Side-chain choices in a minibinder against HypA

An exposed strand beside a helix poses two chemical problems: its backbone needs hydrogen-bond partners, and the nonpolar side chains nearby need cover that also suits their charged neighbours. The bacterial hydrogenase maturation factor HypA presents such a site to a 73-residue minibinder. All structures and outcomes here come from computation, not measurement.

Target sequence: MHEMAITQSVVDAIVARLGEAAVKTVRLEIGRLSGVVPDSVRFCFDVLCTGTSLEGARLDIAEPAGRARCRDCGEEFGLDDFIVLCPCGSADAEVLTGRELRITSVEV

Starting binder: GFRFGMEPEEPGPLTSEEFRNLYAHFLEAFAEGIEEIKREGEVSPDYRRIRTYRVPEENGLPAEVFTVRTRRV

In silico complex, binder last:
């Protein structure tokens, strides 16, 4: 449902604004720590665009990996899941990437 | 064709309401860009457009800044 609501908002806004202009590509960024599943967004996009002027538009999704910087040792490290633990043993770290949820570009 | 790239100044995580508000303003900016291109008629291959937009703080949502960069592709 979360993915459907996001996708519906994007589709509705594009359709309302474009008139006769054909959209070729919509580009999104969905970080791996965002909690949003890219395949679900892709499915919803296909469903919602059917029968509209967006039918046939390409949806490109980038999935930035999680990265964090430790506040204790200053090292930057990768995150594979939602548990933030620096190799030095500290849990005091800032998440730098992986939580993105955005439209990066539209091509016509 | 043309590519309209959106670059928020602070690309941190957003709530669903923040996401909707920011992208509504982007789509207004995108529509403005489409209308400008249509008014130009014949646009050069090296066409570029850069516009910065400020979304005011409103209804409990923080102020935002984003840039739309448009180029021919």
């Amino acid at each position: 449902m979360h993915e459907m609501a996001i996708t519906q908002s994007v589709v509705d806004a594009i359709v309302a604004r474009l008139g006769e202009a054909a959209v070729k590509t919509v580009r999104l960024e969905i970080g791996r720590l965002s909690g949003v599943v890219p395949d679900s967004v892709r499915f919803c996009f296909d469903v919602l665009c059917t029968g509209t002027s967006l039918e046939g538009a390409r949806l490109d999704i980038a999935e930035p990996a999680g990265r964090a910087r430790c506040r204790d040792c200053g090292e930057e490290f990768g995150l594979d899941d939602f548990i933030v633990l620096c190799p030095c043993g500290s849990a005091d770290a800032e998440v730098l990437t992986g939580r993105e949820l955005r439209i990066t570009s539209v091509e016509v | 064709g043309f590519r309209f790239g959106m670059e928020p100044e602070e690309p941190g995580p957003l709530t669903s309401e923040e996401f909707r508000n920011l992208y509504a303003h982007f789509l207004e900016a995108f529509a403005e860009g489409i209308e400008e291109i249509k008014r130009e008629g014949e646009v050069s291959p090296d066409y570029r457009r850069i516009r910065t937009y400020r979304v005011p703080e409103e209804n409990g949502l923080p102020a935002e800044v984003f840039t739309v960069r448009t180029r021919r592709v």

The binder's first strand pairs with HypA from Thr104 to Val108, and its helix lies across the adjoining surface. Each variant edits the working design, the best binder so far.

The first variant is Gly5Thr, at a strand position that grazes target Thr104 and Ser105. The predicted effect is neutral. Threonine makes no firmer contact, and glycine stays.

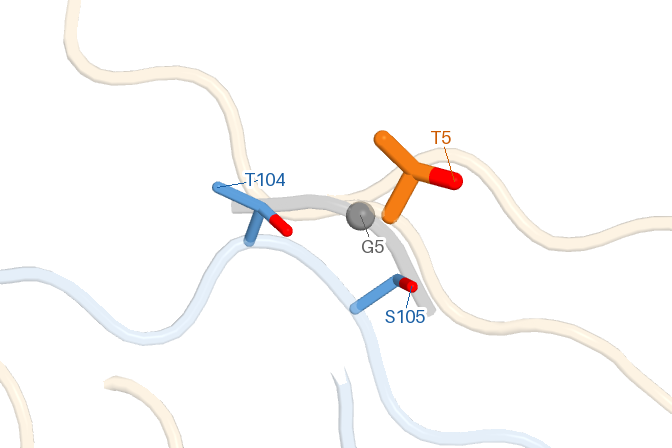
Gly5Thr near target Thr104 and Ser105, with the old residue gray, the new one orange and target residues blue. In every panel, a dashed line is a polar contact in that particular model; the discussion ignores those that don't recur across predictions.

Phe26Tyr adds a hydroxyl to a ring in the binder helix that rests on target Val106. This is expected to hurt greatly. No reliable binding arrangement emerges, perhaps because burying a hydroxyl among nonpolar groups is costly.

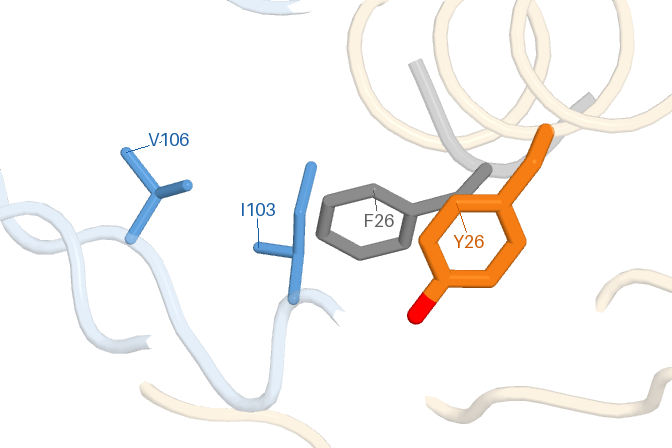
Phe26Tyr overlaid on the earlier pose, with target Ile103 and Val106.

Farther along the helix, Ala31Leu enlarges a residue touching target Arg17. It is predicted to be strongly deleterious. The binder's placement becomes uncertain, and leucine may need more room than this spot offers.

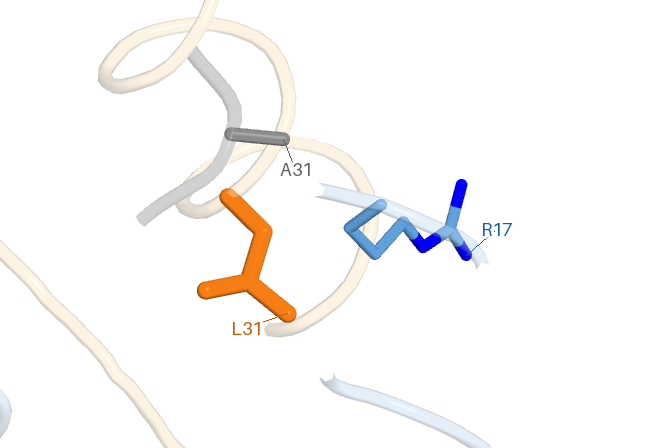
Ala31Leu overlaid on the earlier pose beside target Arg17.

Met6Val changes a strand residue whose backbone hydrogen-bonds to that of target Thr104. The predicted effect is sharply negative, leaving no dependable complex. Valine could make the same backbone bond, so side-chain shape probably matters too.

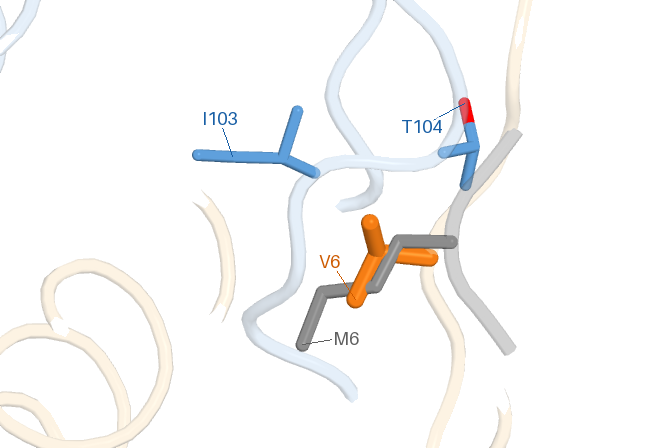
Met6Val with target Ile103 and Thr104.

At the binder's tip, Gly1Asn replaces a residue that only brushes target Lys24 and Val108. The edit is expected to hurt badly. The binder finds no convincing position, a result that such slight contacts do not explain.

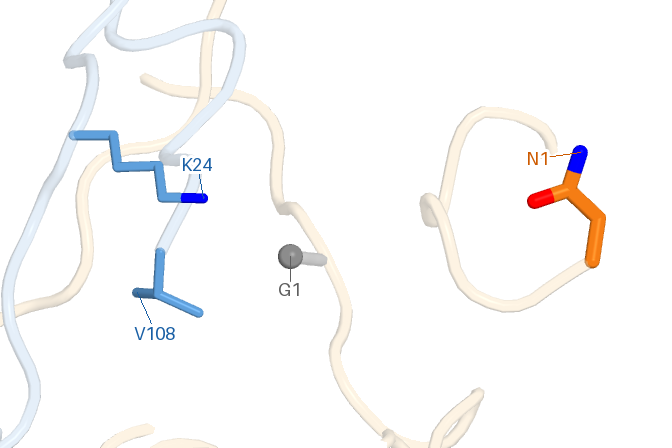
Gly1Asn superimposed on the earlier pose near target Lys24 and Val108.

Phe2Leu+Leu27Phe alters a strand residue paired with target Val108 and a helix residue lying against target Ala13 and Ile14. The pair is predicted to be highly deleterious. The complex is poorly defined, possibly because the new ring crowds the target helix, although neither edit is isolated here.

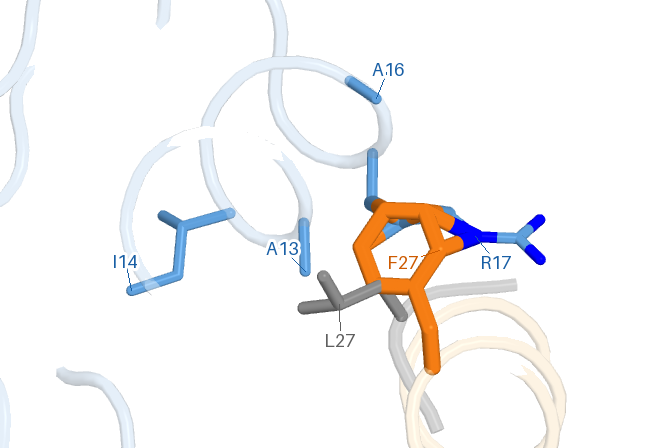
Leu27Phe with target Ala13, Ile14, Ala16 and Arg17.

Met6Leu+Pro13Glu changes the backbone partner of target Thr104 and a loop proline touching target Arg99. The predicted effect is neutral, so neither edit is kept. Leu6 retains the backbone bond and leans on Thr104, while Glu13 has no lasting partner. Binder Leu27 gains contact with target Arg17, but Phe19 and Phe30 lose target Ile6 and Val108, respectively. These shifts may cancel.

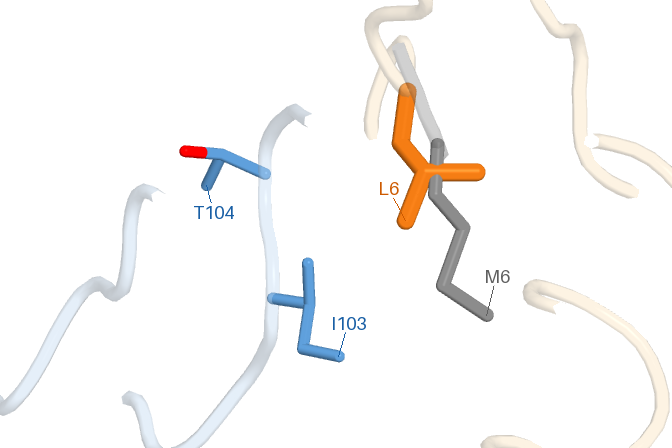
Met6Leu with target Ile103 and Thr104.

Arg3Lys+Met6His again changes the partner of target Thr104, along with a strand arginine that touches target Ser105, forms a salt bridge with Glu107 and sits near the like-charged Arg27. The combination is expected to hurt severely, and its bound geometry is unreliable. Lysine's shorter reach or histidine's polar ring could be responsible.

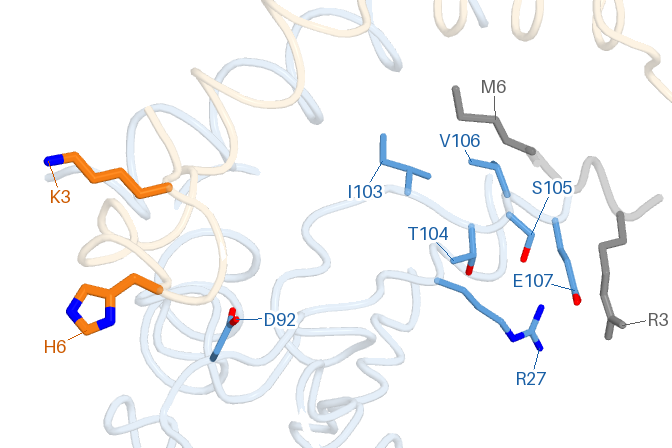
Arg3Lys+Met6His overlaid on the earlier pose, with target residues including Arg27, Thr104, Ser105 and Glu107.

Ser16Glu lengthens a helix residue that scarcely reaches target His2. The predicted effect is positive, and the edit enters the working design. Glu16 lies against target Ile6, although binder Tyr23 loses its hydrogen bond to the backbone of target Ile103. Glutamate's methylene groups probably supply packing that serine is too short to offer.

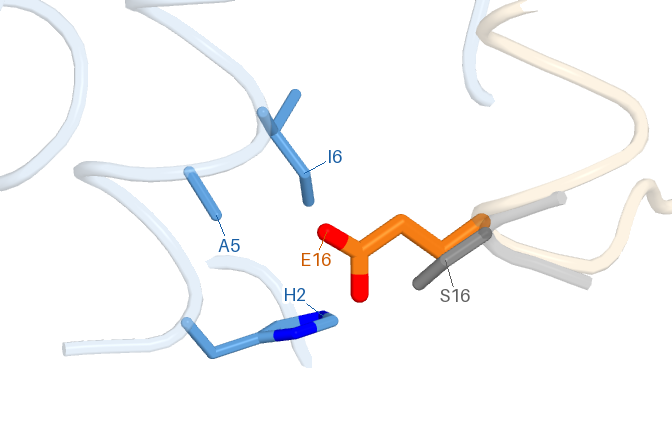
Ser16Glu with target His2, Ala5 and Ile6.

Next is Pro11Gln+Val73Lys. The loop proline rests on target Arg102 and hydrogen-bonds to it through the backbone, while the valine, on the binder's third strand, skims target Glu107. The predicted effect is strongly negative, with no trustworthy placement. Losing proline's rigidity may loosen the loop, but the lysine could also contribute.

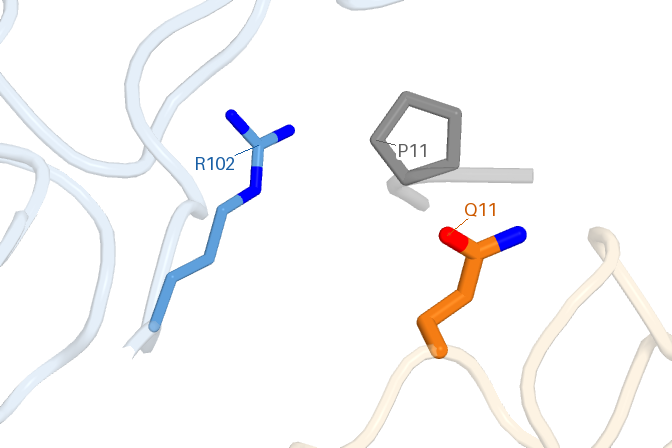
Pro11Gln superimposed on the earlier pose beside target Arg102.

Met6Leu now appears alone, opposite target Thr104 in the design carrying Glu16. It is predicted to be very deleterious. The backbone bond survives, but the helix contacts shift: binder Tyr23 trades target Arg102 for Val10, Ile34 gains target Leu18, and Phe26 and Phe30 lose target Val106 and Val108, respectively. Since leucine was tolerated alongside Pro13Glu, its effect seems to depend on the surrounding sequence.

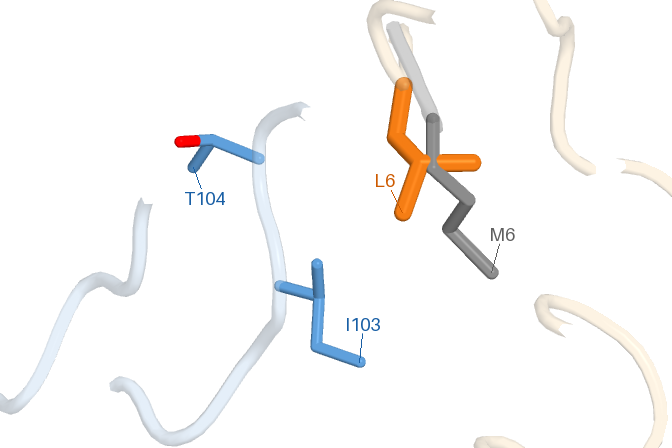
Met6Leu beside target Ile103 and Thr104.

Arg20Leu+Glu28Asp changes two helix residues, the first touching target Ser9 and the second forming a salt bridge with target Arg17. The pair is expected to help, and both edits are carried forward. Both contacts persist, while binder Phe26 gains target Ile103 and Tyr23 exchanges target Arg102 for Val10. Leucine may suit the nonpolar face, or the shorter acid may seat the helix better; their contributions cannot be separated.

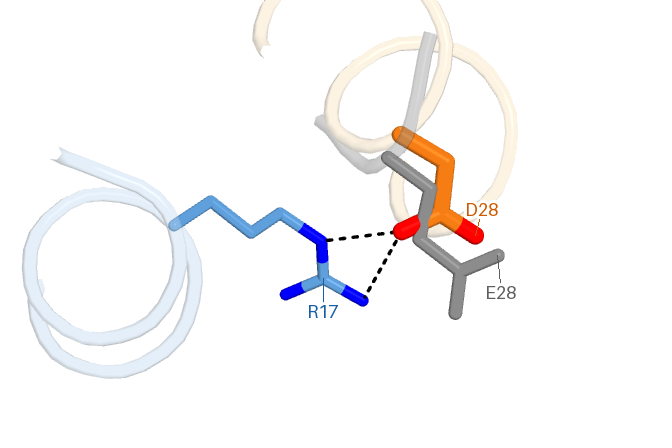
Glu28Asp with target Arg17.

Tyr23Leu replaces a helix residue now lying against target Val10, Ile14 and Ile103. It is predicted to be highly beneficial and joins the working design. Leu23 keeps the Val10 and Ile103 contacts, while binder Phe19 loses touch with Ile103. The gain probably reflects fit, with a compact aliphatic group suiting this patch better than a bulky ring bearing a hydroxyl.

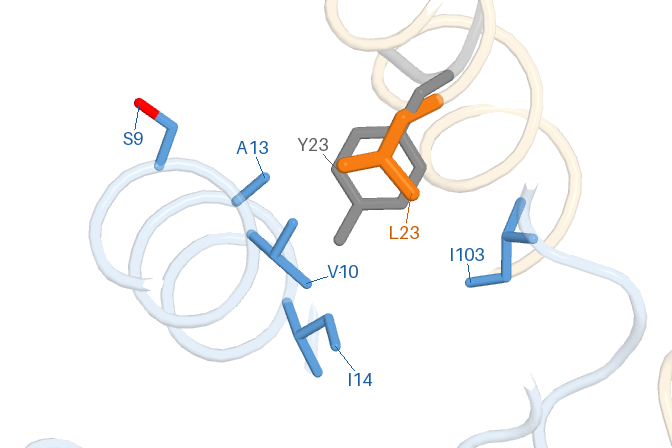
Tyr23Leu among target Ser9, Val10, Ala13, Ile14 and Ile103.

Arg3Tyr+Phe30Ile changes the strand arginine bridged to target Glu107 and a helix residue covering target Leu18, Val106 and Val108. The predicted effect is positive, and both edits are retained. Tyr3 lies over target Ser105 and Glu107 without the salt bridge, and Ile30 keeps Leu18 and Val106. Binder Phe26 shifts from target Val106 to Ser105, Leu27 gains target Leu18, and Phe2 loses its packing against target Val108. Relief of repulsion from target Arg27 may contribute, as may repacking around the smaller isoleucine.

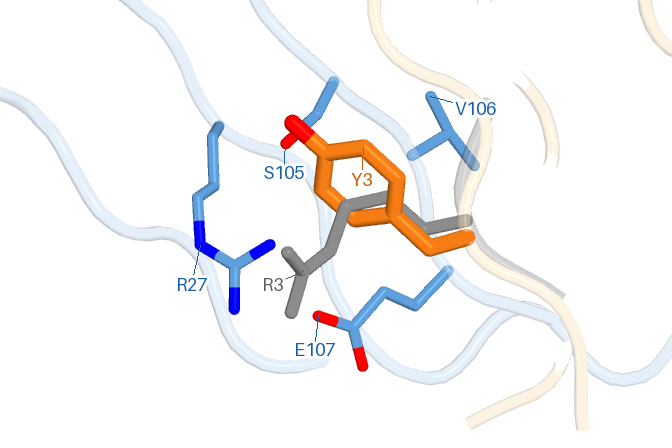
Arg3Tyr with target Arg27, Ser105, Val106 and Glu107.

Phe2Leu, by itself, changes the strand residue hydrogen-bonded to target Val108. It is predicted to be neutral and is not adopted. Leucine preserves the backbone bond and adds packing against Val108. This tolerance points to Leu27Phe as the harmful member of the earlier pair, though the background has since changed.

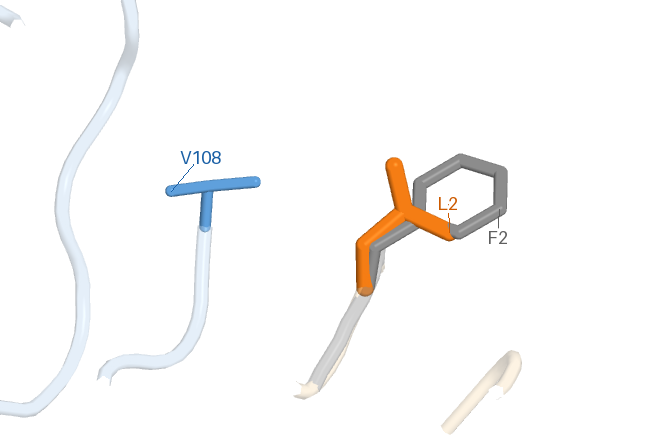
Phe2Leu with target Val108.

Phe19Trp enlarges a helix residue set against target Val10, Leu101 and Arg102. The edit is expected to hurt. Tryptophan keeps those partners and reaches target Ile6, but binder Glu16 stops packing against target His2. The larger ring may disturb this end of the helix.

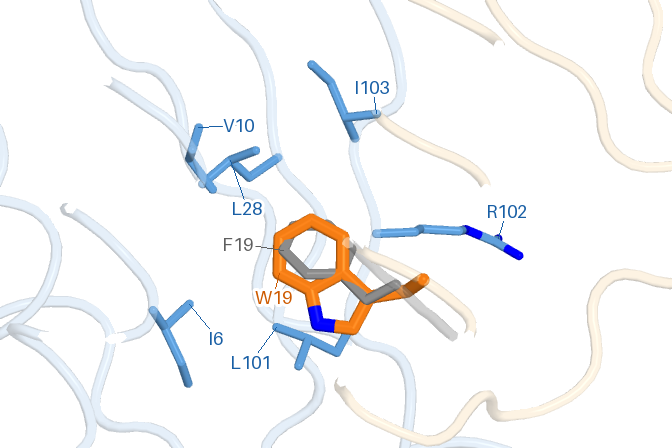
Phe19Trp among target Ile6, Val10, Leu28, Leu101, Arg102 and Ile103.

Ala24Leu extends a helix residue in marginal contact with target Arg17. The predicted effect is neutral, so alanine remains. Leucine meets target Ala13 and Arg17, but this extra packing apparently adds little.

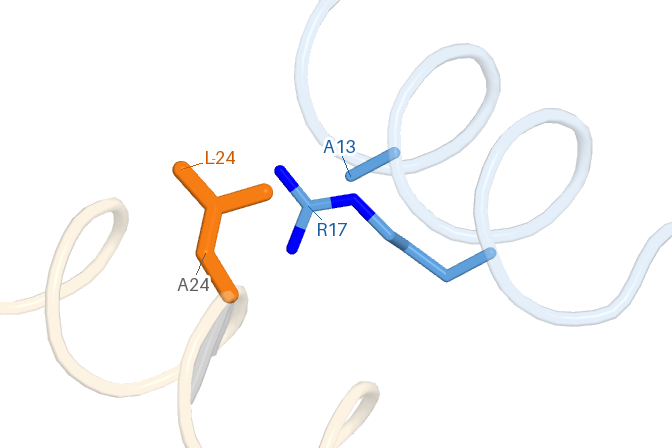
Ala24Leu with target Ala13 and Arg17.

The best design overall carries Arg3Tyr+Ser16Glu+Arg20Leu+Tyr23Leu+Glu28Asp+Phe30Ile. The combined predicted effect relative to the start is strongly positive, and the interface is modelled with confidence.

Final binder: GFYFGMEPEEPGPLTEEEFLNLLAHFLDAIAEGIEEIKREGEVSPDYRRIRTYRVPEENGLPAEVFTVRTRRV

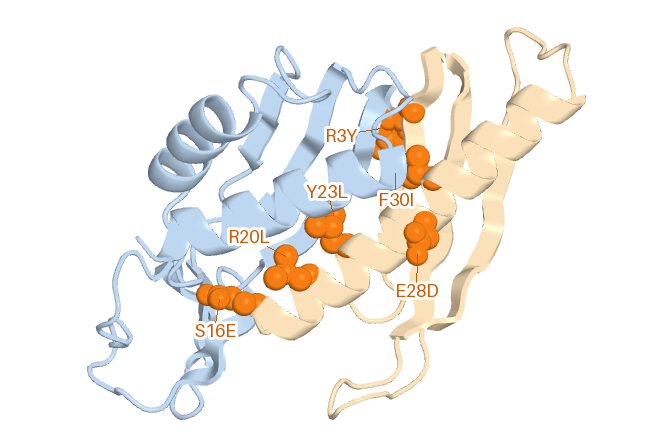
The final complex, with HypA pale blue, the binder pale orange and side chains that differ from the start as orange spheres.

Against HypA, the predictions favor a binder strand whose positions 2, 4 and 6 make backbone hydrogen bonds to target Val108, Val106 and Thr104. Position 2 accepts phenylalanine or leucine, while methionine is safest at 6. The binder helix supplies the nonpolar core: phenylalanine at 19 and 26, leucine at 27 and, especially, leucine at 23 against target Val10 and Ile103, with Ile34 covering target Val108. Tyr3 and Ile30 are favored as a pair, as are Leu20 and Asp28. Acidic side chains suit the borders, where Glu16 hydrogen-bonds to target His2 and Asp28 forms a salt bridge with target Arg17.

The predictions disfavor a hydroxyl on the ring at binder position 26, extra bulk at 19, 31 and probably 27, and asparagine at 1. With less certainty, they also argue against replacing the loop's Pro11.